# Reshaping a minibinder for the pyocin activator PrtN

The starting design is a 71-residue minibinder modelled against the pyocin activator protein PrtN from Chromobacteriaceae.

Target sequence: MSKTEWLLMARYQTPSIPLATVCEEHFGLTEHEANRAASRNKLPVPTYRVGESKRSPRHIHINDLAALIDRRHAEAQRSWRTSQV

Starting binder: SVSYLLPLNLQEYLNLLSTIRRLATDDELEEAAEFVEEVSEEVLAVSPRRDRREIRRERRRFRRWIRRRMQ

Here is the predicted structure of the unmutated complex.
Amino acid sequence: MSKTEWLLMARYQTPSIPLATVCEEHFGLTEHEANRAASRNKLPVPTYRVGESKRSPRHIHINDLAALIDRRHAEAQRSWRTSQV
Amino acid sequence: SVSYLLPLNLQEYLNLLSTIRRLATDDELEEAAEFVEEVSEEVLAVSPRRDRREIRRERRRFRRWIRRRMQ
Repeated sequence: MSKTEWLLMARYQTPSIPLATVCEEHFGLTEHEANRAASRNKLPVPTYRVGESKRSPRHIHINDLAALIDRRHAEAQRSWRTSQV
Repeated sequence: SVSYLLPLNLQEYLNLLSTIRRLATDDELEEAAEFVEEVSEEVLAVSPRRDRREIRRERRRFRRWIRRRMQ
């Protein structure tokens, strides 16, 4: 488990995180916007339903969220270093 | 670095230690120990005084646990 995954577990206490719980903080989307983006495959991470019903809440996996965070961090560091002389 | 998720409050810090104790494999112990030291320093720097005593206590308990596991 990576450092980012350890921290996500510390915050959310589950490897399978409800999309509604994280959509504003991690994607800047309301729950409705996040569900719409998920149905169109426009979110930056895969989603899945935890049950068989189409009404089941969407979740994202901690591994995928951690990977996204780490990629964005690396991109930000590279951009920041380039702006420094 | 995971600065987006930092600093942790007391409960999140305790959850981190508990999660590592429960899920860290033997191969992960050295990296986990180093990470906990880094997070502990950051949490202590920003935590209210009322929380620091418990943070230091749990950090000591975690160090003891790590030492036993790495024997």

Three binder helices gather around the target's N-terminal helix. The first lies against the target's Leu7, the second runs past Trp6, Met9, Ala10 and Arg11, and the third reaches Met1, Lys3 and Trp6.

All structures and outcomes here are a model's predictions, plausible but untested. Each variant applies swaps to the baseline, the best binder so far, and is compared with it. Swapped residues are always the binder's.

## Variant 1

The swaps are Glu12 to Gln, Thr19 to Ile and Glu28 to Gln. The originals respectively form a salt bridge with the target's Arg11, touch its Met9, and hydrogen-bond to its Met1 backbone while resting on Trp6.

Predicted affinity is lower. Ile19 adds contact with the target's Ala10 and Gln28 leaves Trp6. Neutral Gln12 cannot form the salt bridge, which may contribute.

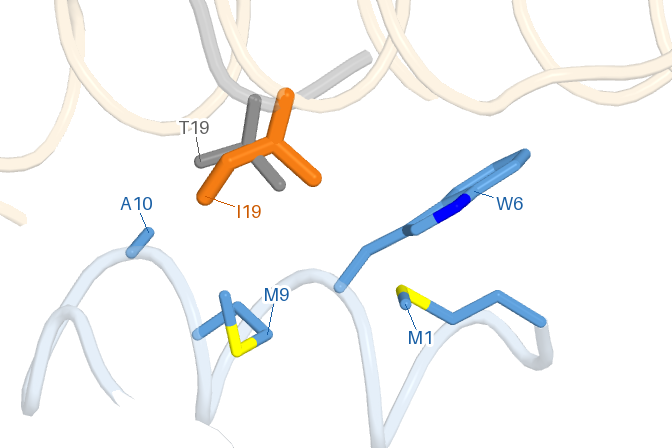
Thr19 to Ile beside Trp6, Met9 and Ala10, with the old side chain gray, the new one orange and target residues blue. The close-ups each come from a single predicted structure, whose polar contacts are dashed; the text goes by what most predictions agree on, which may be fewer bonds.

## Variant 2

Leu16 to Arg replaces a residue lying on the target's Trp6 and Ala10. Ala24 to Phe and Glu31 to Ser alter residues grazing its Trp6 and Lys3, respectively.

Predicted affinity is far lower, and the model cannot place the binder reliably. Putting a charge against a nonpolar patch is one plausible cause.

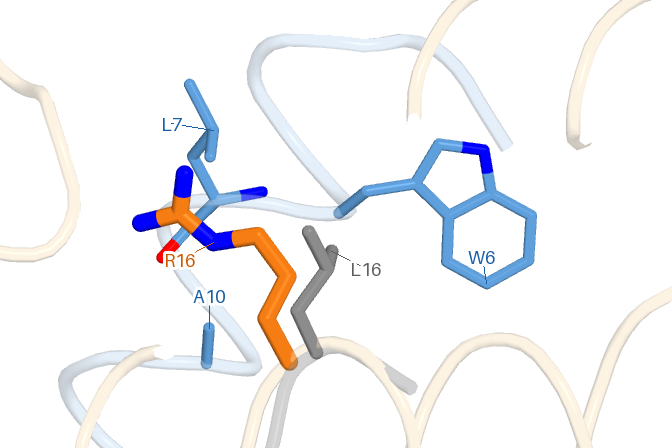
Leu16 to Arg, overlaid on the earlier pose, near the target's Trp6, Leu7 and Ala10.

## Variant 3

Glu12 to Trp changes the partner of the target's Arg11, and Thr19 to Met changes its Met9 contact.

The pair gives much lower predicted affinity and no dependable pose. Both side chains grow, so crowding is possible.

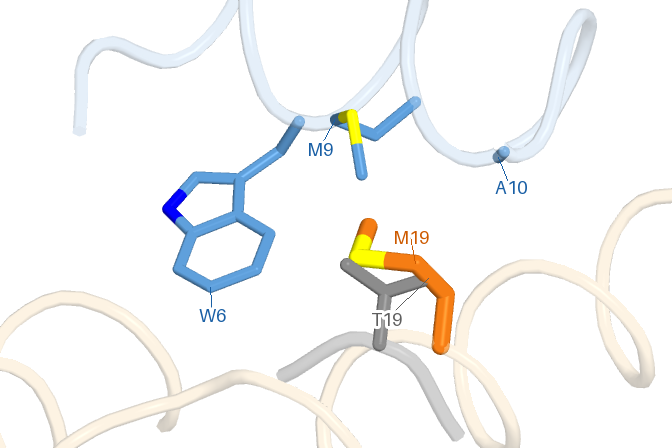
Thr19 to Met near the target's Trp6, Met9 and Ala10.

## Variant 4

This variant combines Val2 to Tyr, Tyr4 to Asn and Thr19 to Val. Val2 touches the target's Thr4 and Leu7, Tyr4 its His26, and Thr19 its Met9.

Predicted affinity is higher, and all three enter the baseline. Tyr2 covers the target's Lys3 and Leu7, while Asn4 only brushes Arg11 and Glu25. Val19 trades a hydroxyl for a methyl, which may suit nonpolar Met9, though no swap can be credited alone.

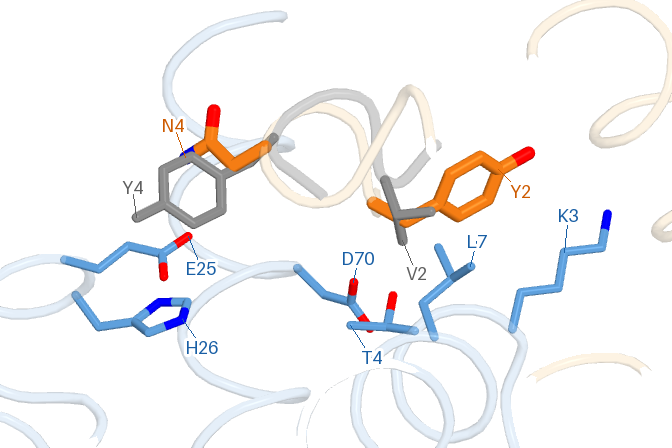
Val2 to Tyr and Tyr4 to Asn, with the target's Lys3, Thr4, Leu7, Glu25 and His26.

## Variant 5

Leu16 to Arg returns at the target's Trp6 and Ala10, now with Phe35 to Tyr, whose original ring spans the target's Lys3, Trp6 and Leu7.

Predicted affinity ends up far lower, with the placement uncertain. Both swaps add polarity where the target probably prefers hydrocarbon.

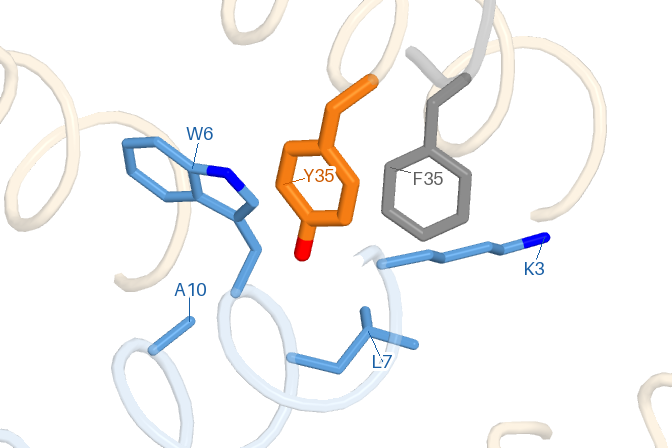
Phe35 to Tyr beside the target's Lys3, Trp6 and Leu7.

## Variant 6

Here come Asn15 to Glu, Ile20 to Leu and Glu28 to Arg. Asn15 hydrogen-bonds to the target's Ala10 backbone and Glu28 to its Met1 backbone. Ile20 and Glu28 both touch its Trp6.

The result is much lower predicted affinity. The binder shifts, keeping those Trp6 contacts but losing both hydrogen bonds and the Arg11 salt bridge. Unlike Asn, charged Glu cannot donate a hydrogen bond, which may matter at position 15.

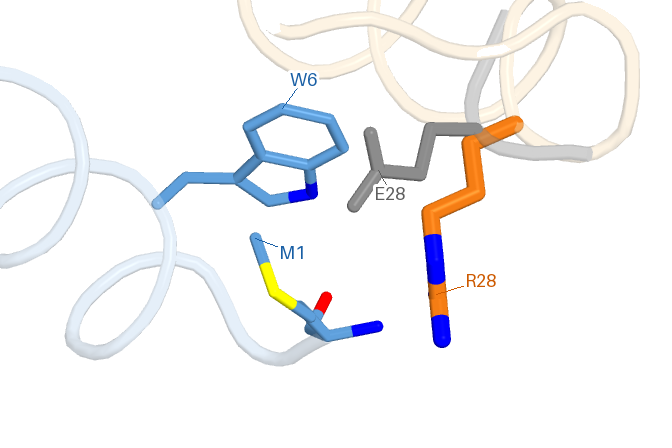
Glu28 to Arg near the target's Met1 and Trp6, with the old binder overlaid on the new pose.

## Variant 7

Val19 to Arg changes the contact with the target's Met9, and Glu28 to Thr changes the one with its Met1 and Trp6.

Predicted affinity is lower. In a shifted pose, Arg19 hydrogen-bonds to the target's backbone at Ala10 and Arg11. That apparently fails to offset losing the Met1 hydrogen bond and the Arg11 salt bridge.

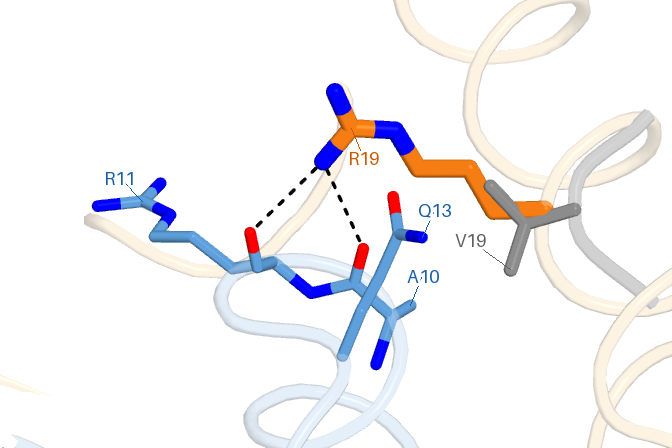
Val19 to Arg near the target's Ala10, Arg11 and Gln13, with the old binder overlaid on the new pose.

## Variant 8

Tyr2 to Arg and Leu5 to Ile alter two residues on the target's Leu7. Tyr2 also touches its Lys3, while Leu5 meets its Leu8 and makes a backbone hydrogen bond with Arg11.

The variant has lower predicted affinity. Arg2 finds no lasting partner and Ile5 retains only the target's Leu7, suggesting poorer nonpolar coverage.

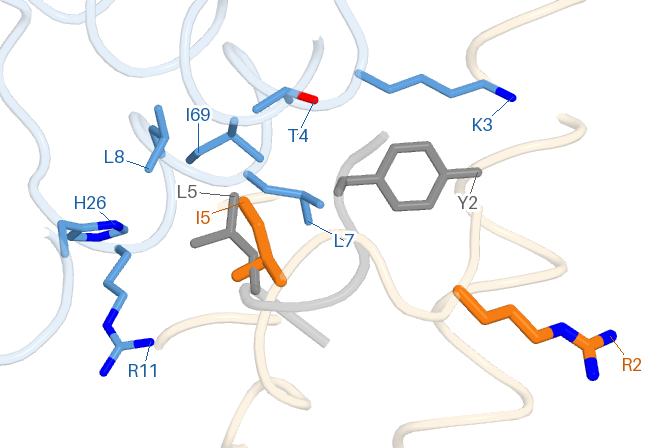
Tyr2 to Arg and Leu5 to Ile around the target's Lys3, Leu7, Leu8 and Arg11.

## Variant 9

Glu28 to Val and Phe35 to Met change both of these contacts with the target's Trp6. Glu28 also bonds to its Met1, and Phe35 covers its Lys3 and Leu7.

Predicted affinity comes out lower. Val28 loses touch with the target and Met35 misses Leu7. A new salt bridge from the binder's Glu38 to the target's Lys3 seems insufficient compensation.

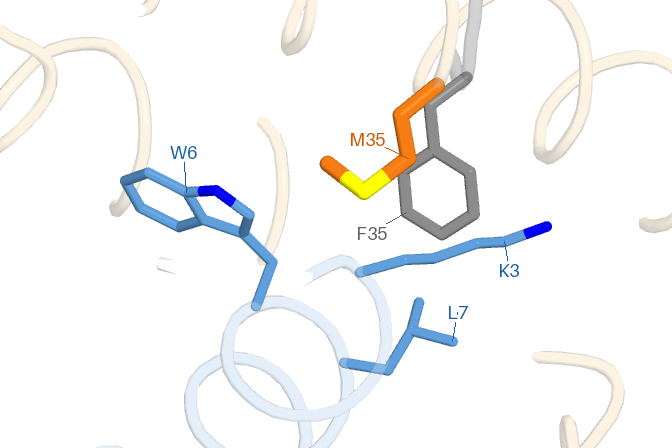
Phe35 to Met against the target's Lys3, Trp6 and Leu7.

## Variant 10

Glu28 to Gln, at the target's Met1 and Trp6, is paired with Glu30 to Asp, at a position with no stable target contact.

Predicted affinity is higher, so both are kept. Gln28 preserves both contacts, and Asp30 stays clear. The binder's Asn4 gains a backbone hydrogen bond with the target's Arg11 and Val19 reaches Trp6 and Ala10, while a few other contacts fade. Gln28 also appeared in variant 1, so its benefit is uncertain.

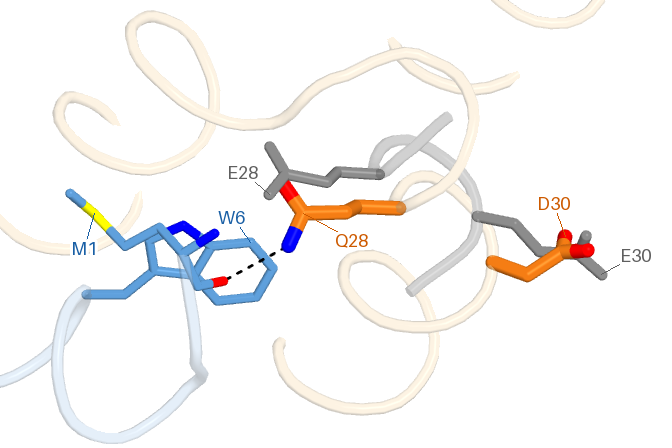
Glu28 to Gln and Glu30 to Asp, with the target's Met1 and Trp6.

## Variant 11

Asn4 to Tyr restores the starting residue where the backbone now bonds to the target's Arg11. Ala24 to Leu enlarges a loop residue on its Trp6.

Predicted affinity is far lower. Tyr4 exchanges the Arg11 bond for hydrogen bonds to the target's Glu25 backbone and His26, Leu24 stays on Trp6, and the Arg11 salt bridge reappears. These contacts do not explain so large a drop.

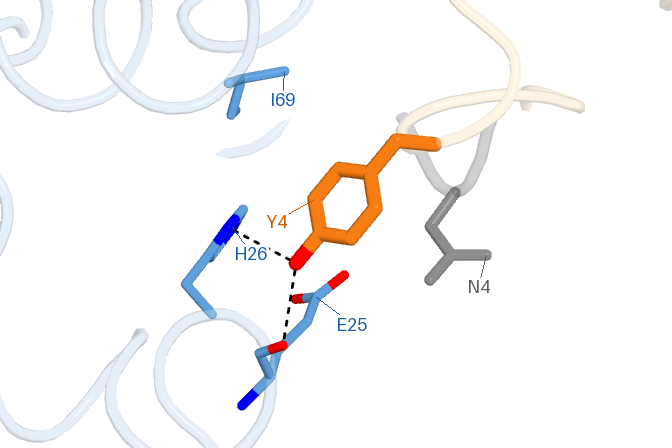
Asn4 to Tyr beside the target's Glu25, His26 and Ile69.

## Variant 12

The swaps are Leu5 to Gln, Leu6 to Ile, Leu23 to Met and Ala32 to Leu. The first two positions touch the target's Leu7, the third its Met1 and Met9, and the fourth its Trp6.

Predicted affinity is lower, and the binder moves. Gln5 meets the target's His73, while Met23 and Leu32 touch Trp6. Binder positions 2, 5, 6 and 16 all leave the target's Leu7, a likely cost.

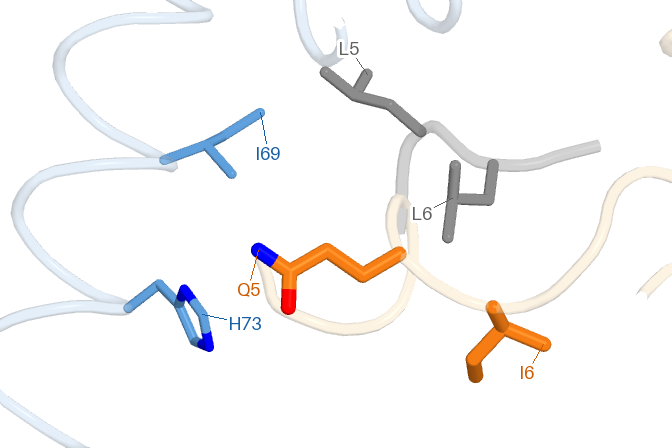
Leu5 to Gln and Leu6 to Ile, with the target's Ile69 and His73 and the old binder overlaid on the new pose.

## Variant 13

Pro7 to Leu, Gln28 to Ser and Phe35 to Tyr arrive together. Pro7 skims the target's Leu7, Gln28 holds its Met1 and Trp6, and Phe35 spans its Lys3, Trp6 and Leu7.

Much lower predicted affinity follows, without a trustworthy pose. As in variant 5, the Tyr35 hydroxyl may be awkward to bury.

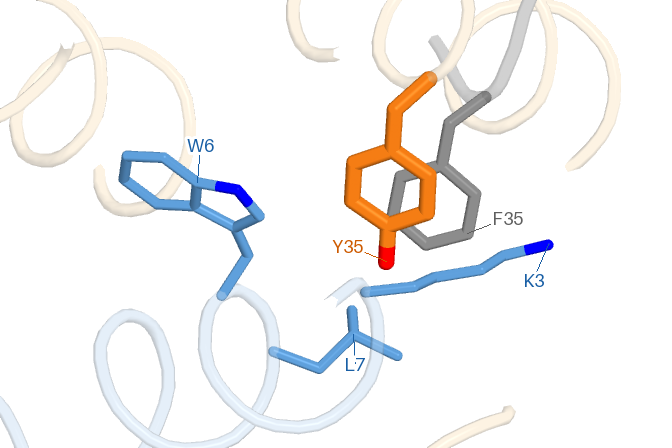
Phe35 to Tyr near the target's Lys3, Trp6 and Leu7.

## Variant 14

Tyr2 to Arg, Leu5 to Arg, Leu16 to Phe and Phe35 to Leu replace four residues that all touch the target's Leu7.

Predicted affinity is far lower, and no convincing complex emerges. Two added charges and two altered shapes probably disrupt this nonpolar cluster.

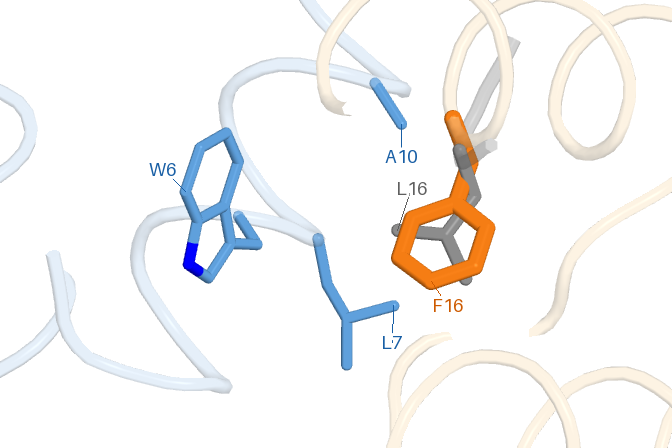
Leu16 to Phe near the target's Trp6, Leu7 and Ala10.

## Variant 15

Leu16 to Ile, Gln28 to Phe and Phe35 to Met change three neighbors of the target's Trp6.

Predicted affinity is much lower, with the pose unresolved. All three replacements are nonpolar, hinting that shape matters too, and Phe28 cannot reproduce Gln's side-chain hydrogen bonding.

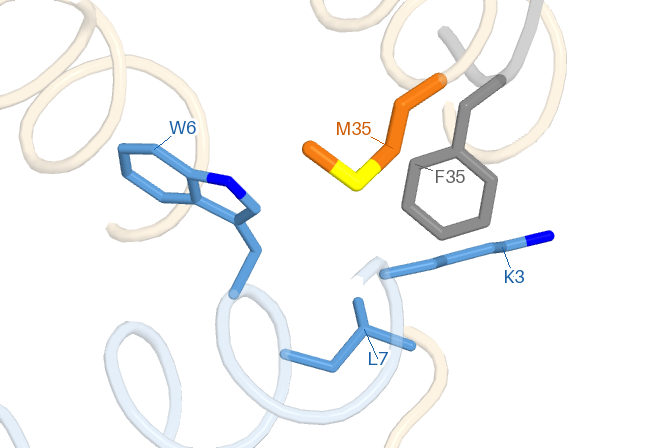
Phe35 to Met beside the target's Lys3, Trp6 and Leu7.

## Variant 16

Leu5 to His and Leu6 to Tyr alter contacts with the target's Leu7. Val19 to Pro replaces a residue on its Trp6, Met9 and Ala10, and Arg22 to Ser one that grazes Met9.

The model gives far lower predicted affinity and cannot settle on a pose. Proline may distort the binder's second helix, though the other swaps could contribute.

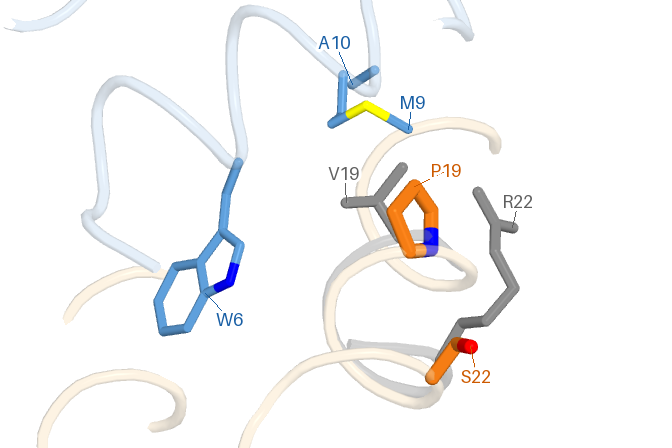
Val19 to Pro and Arg22 to Ser, overlaid on the earlier pose, near the target's Trp6, Met9 and Ala10.

## Variant 17

This set is Asn15 to Leu, Arg22 to Gln and Leu23 to Arg. Asn15 now only brushes the target's Ala10 and Gln13, Arg22 skims its Met9, and Leu23 touches its Met1 and Met9.

Predicted affinity is essentially unchanged, and the baseline stays. Leu15 remains marginal, Gln22 disengages and Arg23 keeps only Met1, suggesting a tolerant edge.

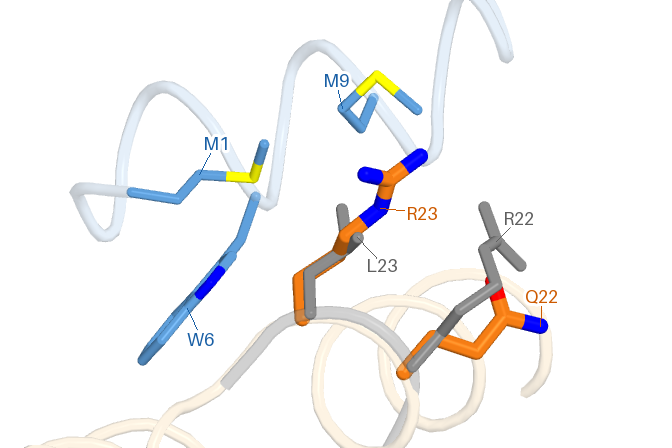
Leu23 to Arg and Arg22 to Gln near the target's Met1, Trp6 and Met9.

## Variant 18

The swaps are Pro7 to Asn, Arg21 to Lys, Leu23 to Ala and Ala24 to Val. Pro7 grazes the target's Leu7, Arg21 has no regular partner, Leu23 touches its Met1 and Met9, and Ala24 its Trp6.

Predicted affinity is higher, and all four join the baseline. Ala23 keeps Met1, Val24 keeps Trp6 and Lys21 stays clear. Asn7 forms a backbone hydrogen bond with the target's Arg11, perhaps because it has the NH that proline lacks. The binder's Glu12 salt bridge and Asn15 hydrogen bond also return, so the gain may be shared.

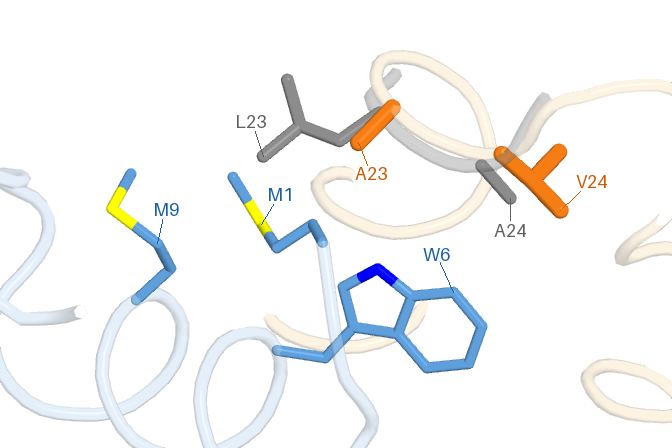
Leu23 to Ala and Ala24 to Val near the target's Met1, Trp6 and Met9.

## Variant 19

Tyr2 to Glu and Val19 to Tyr change residues on the target's Leu7, Ile69 and His73, and on its Trp6 and Met9, respectively. Asn15 to Arg and Gln28 to Thr replace the hydrogen-bond partners of its Ala10 and Met1.

Predicted affinity is far lower, leaving no reliable pose. Added charge, bulk at position 19 and disrupted hydrogen bonds could all contribute.

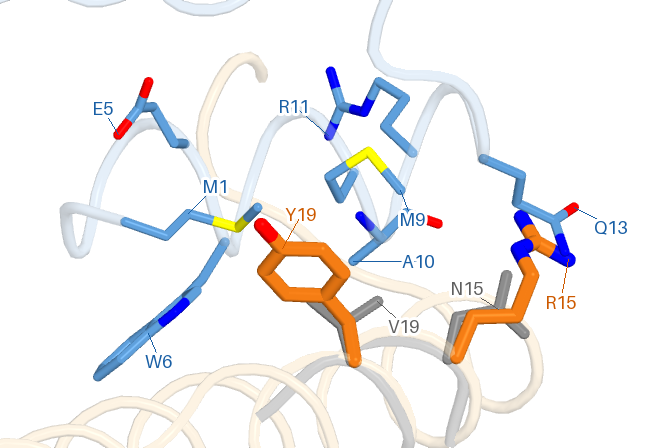
Val19 to Tyr and Asn15 to Arg, overlaid on the earlier pose, near the target's Trp6, Met9, Ala10 and Gln13.

## What PrtN wants from a binder

Variant 18 is the best design, carrying the swaps from variants 4 and 10 as well. Its predicted affinity is far higher than the start's, and its interface is modelled with confidence.

Final binder: SYSNLLNLNLQEYLNLLSVIKRAVTDDQLDEAAEFVEEVSEEVLAVSPRRDRREIRRERRRFRRWIRRRMQ

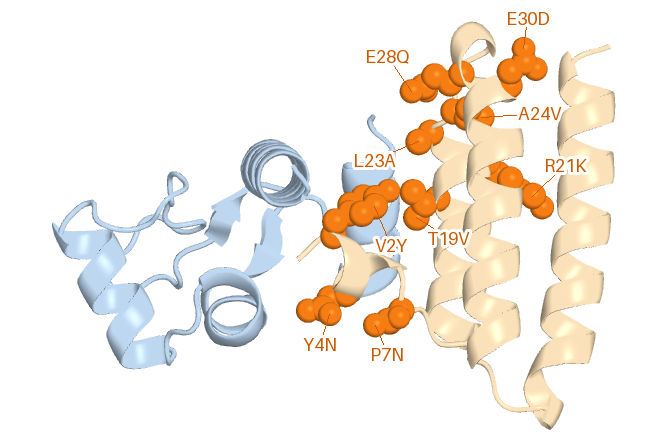
The final complex, with the target pale blue, the binder pale orange and side chains that differ from the start as orange spheres.

The predictions favor close nonpolar packing around the target's Trp6 and Leu7. The binder's Leu16 and Phe35 touch both. Tyr2, Leu5 and Leu6 cover Leu7, while Val19, Ile20, Val24 and Ala32 surround Trp6.

At the rim, the favored binder pairs Glu12 and the backbone at positions 4 and 7 with the target's Arg11, Asn15 with its Ala10 backbone, Gln28 with its Met1 backbone, and Glu31 with its Lys3. Binder positions 22 and 23 look more permissive.

The predictions argue against charge at binder positions 2 and 16, large side chains or proline at 19, and anything tried at 28 other than Glu or Gln. Every variant replacing Leu5, Leu16 or Phe35 has lower predicted affinity, even with similar side chains. Because swaps always come in groups, these preferences remain inferences.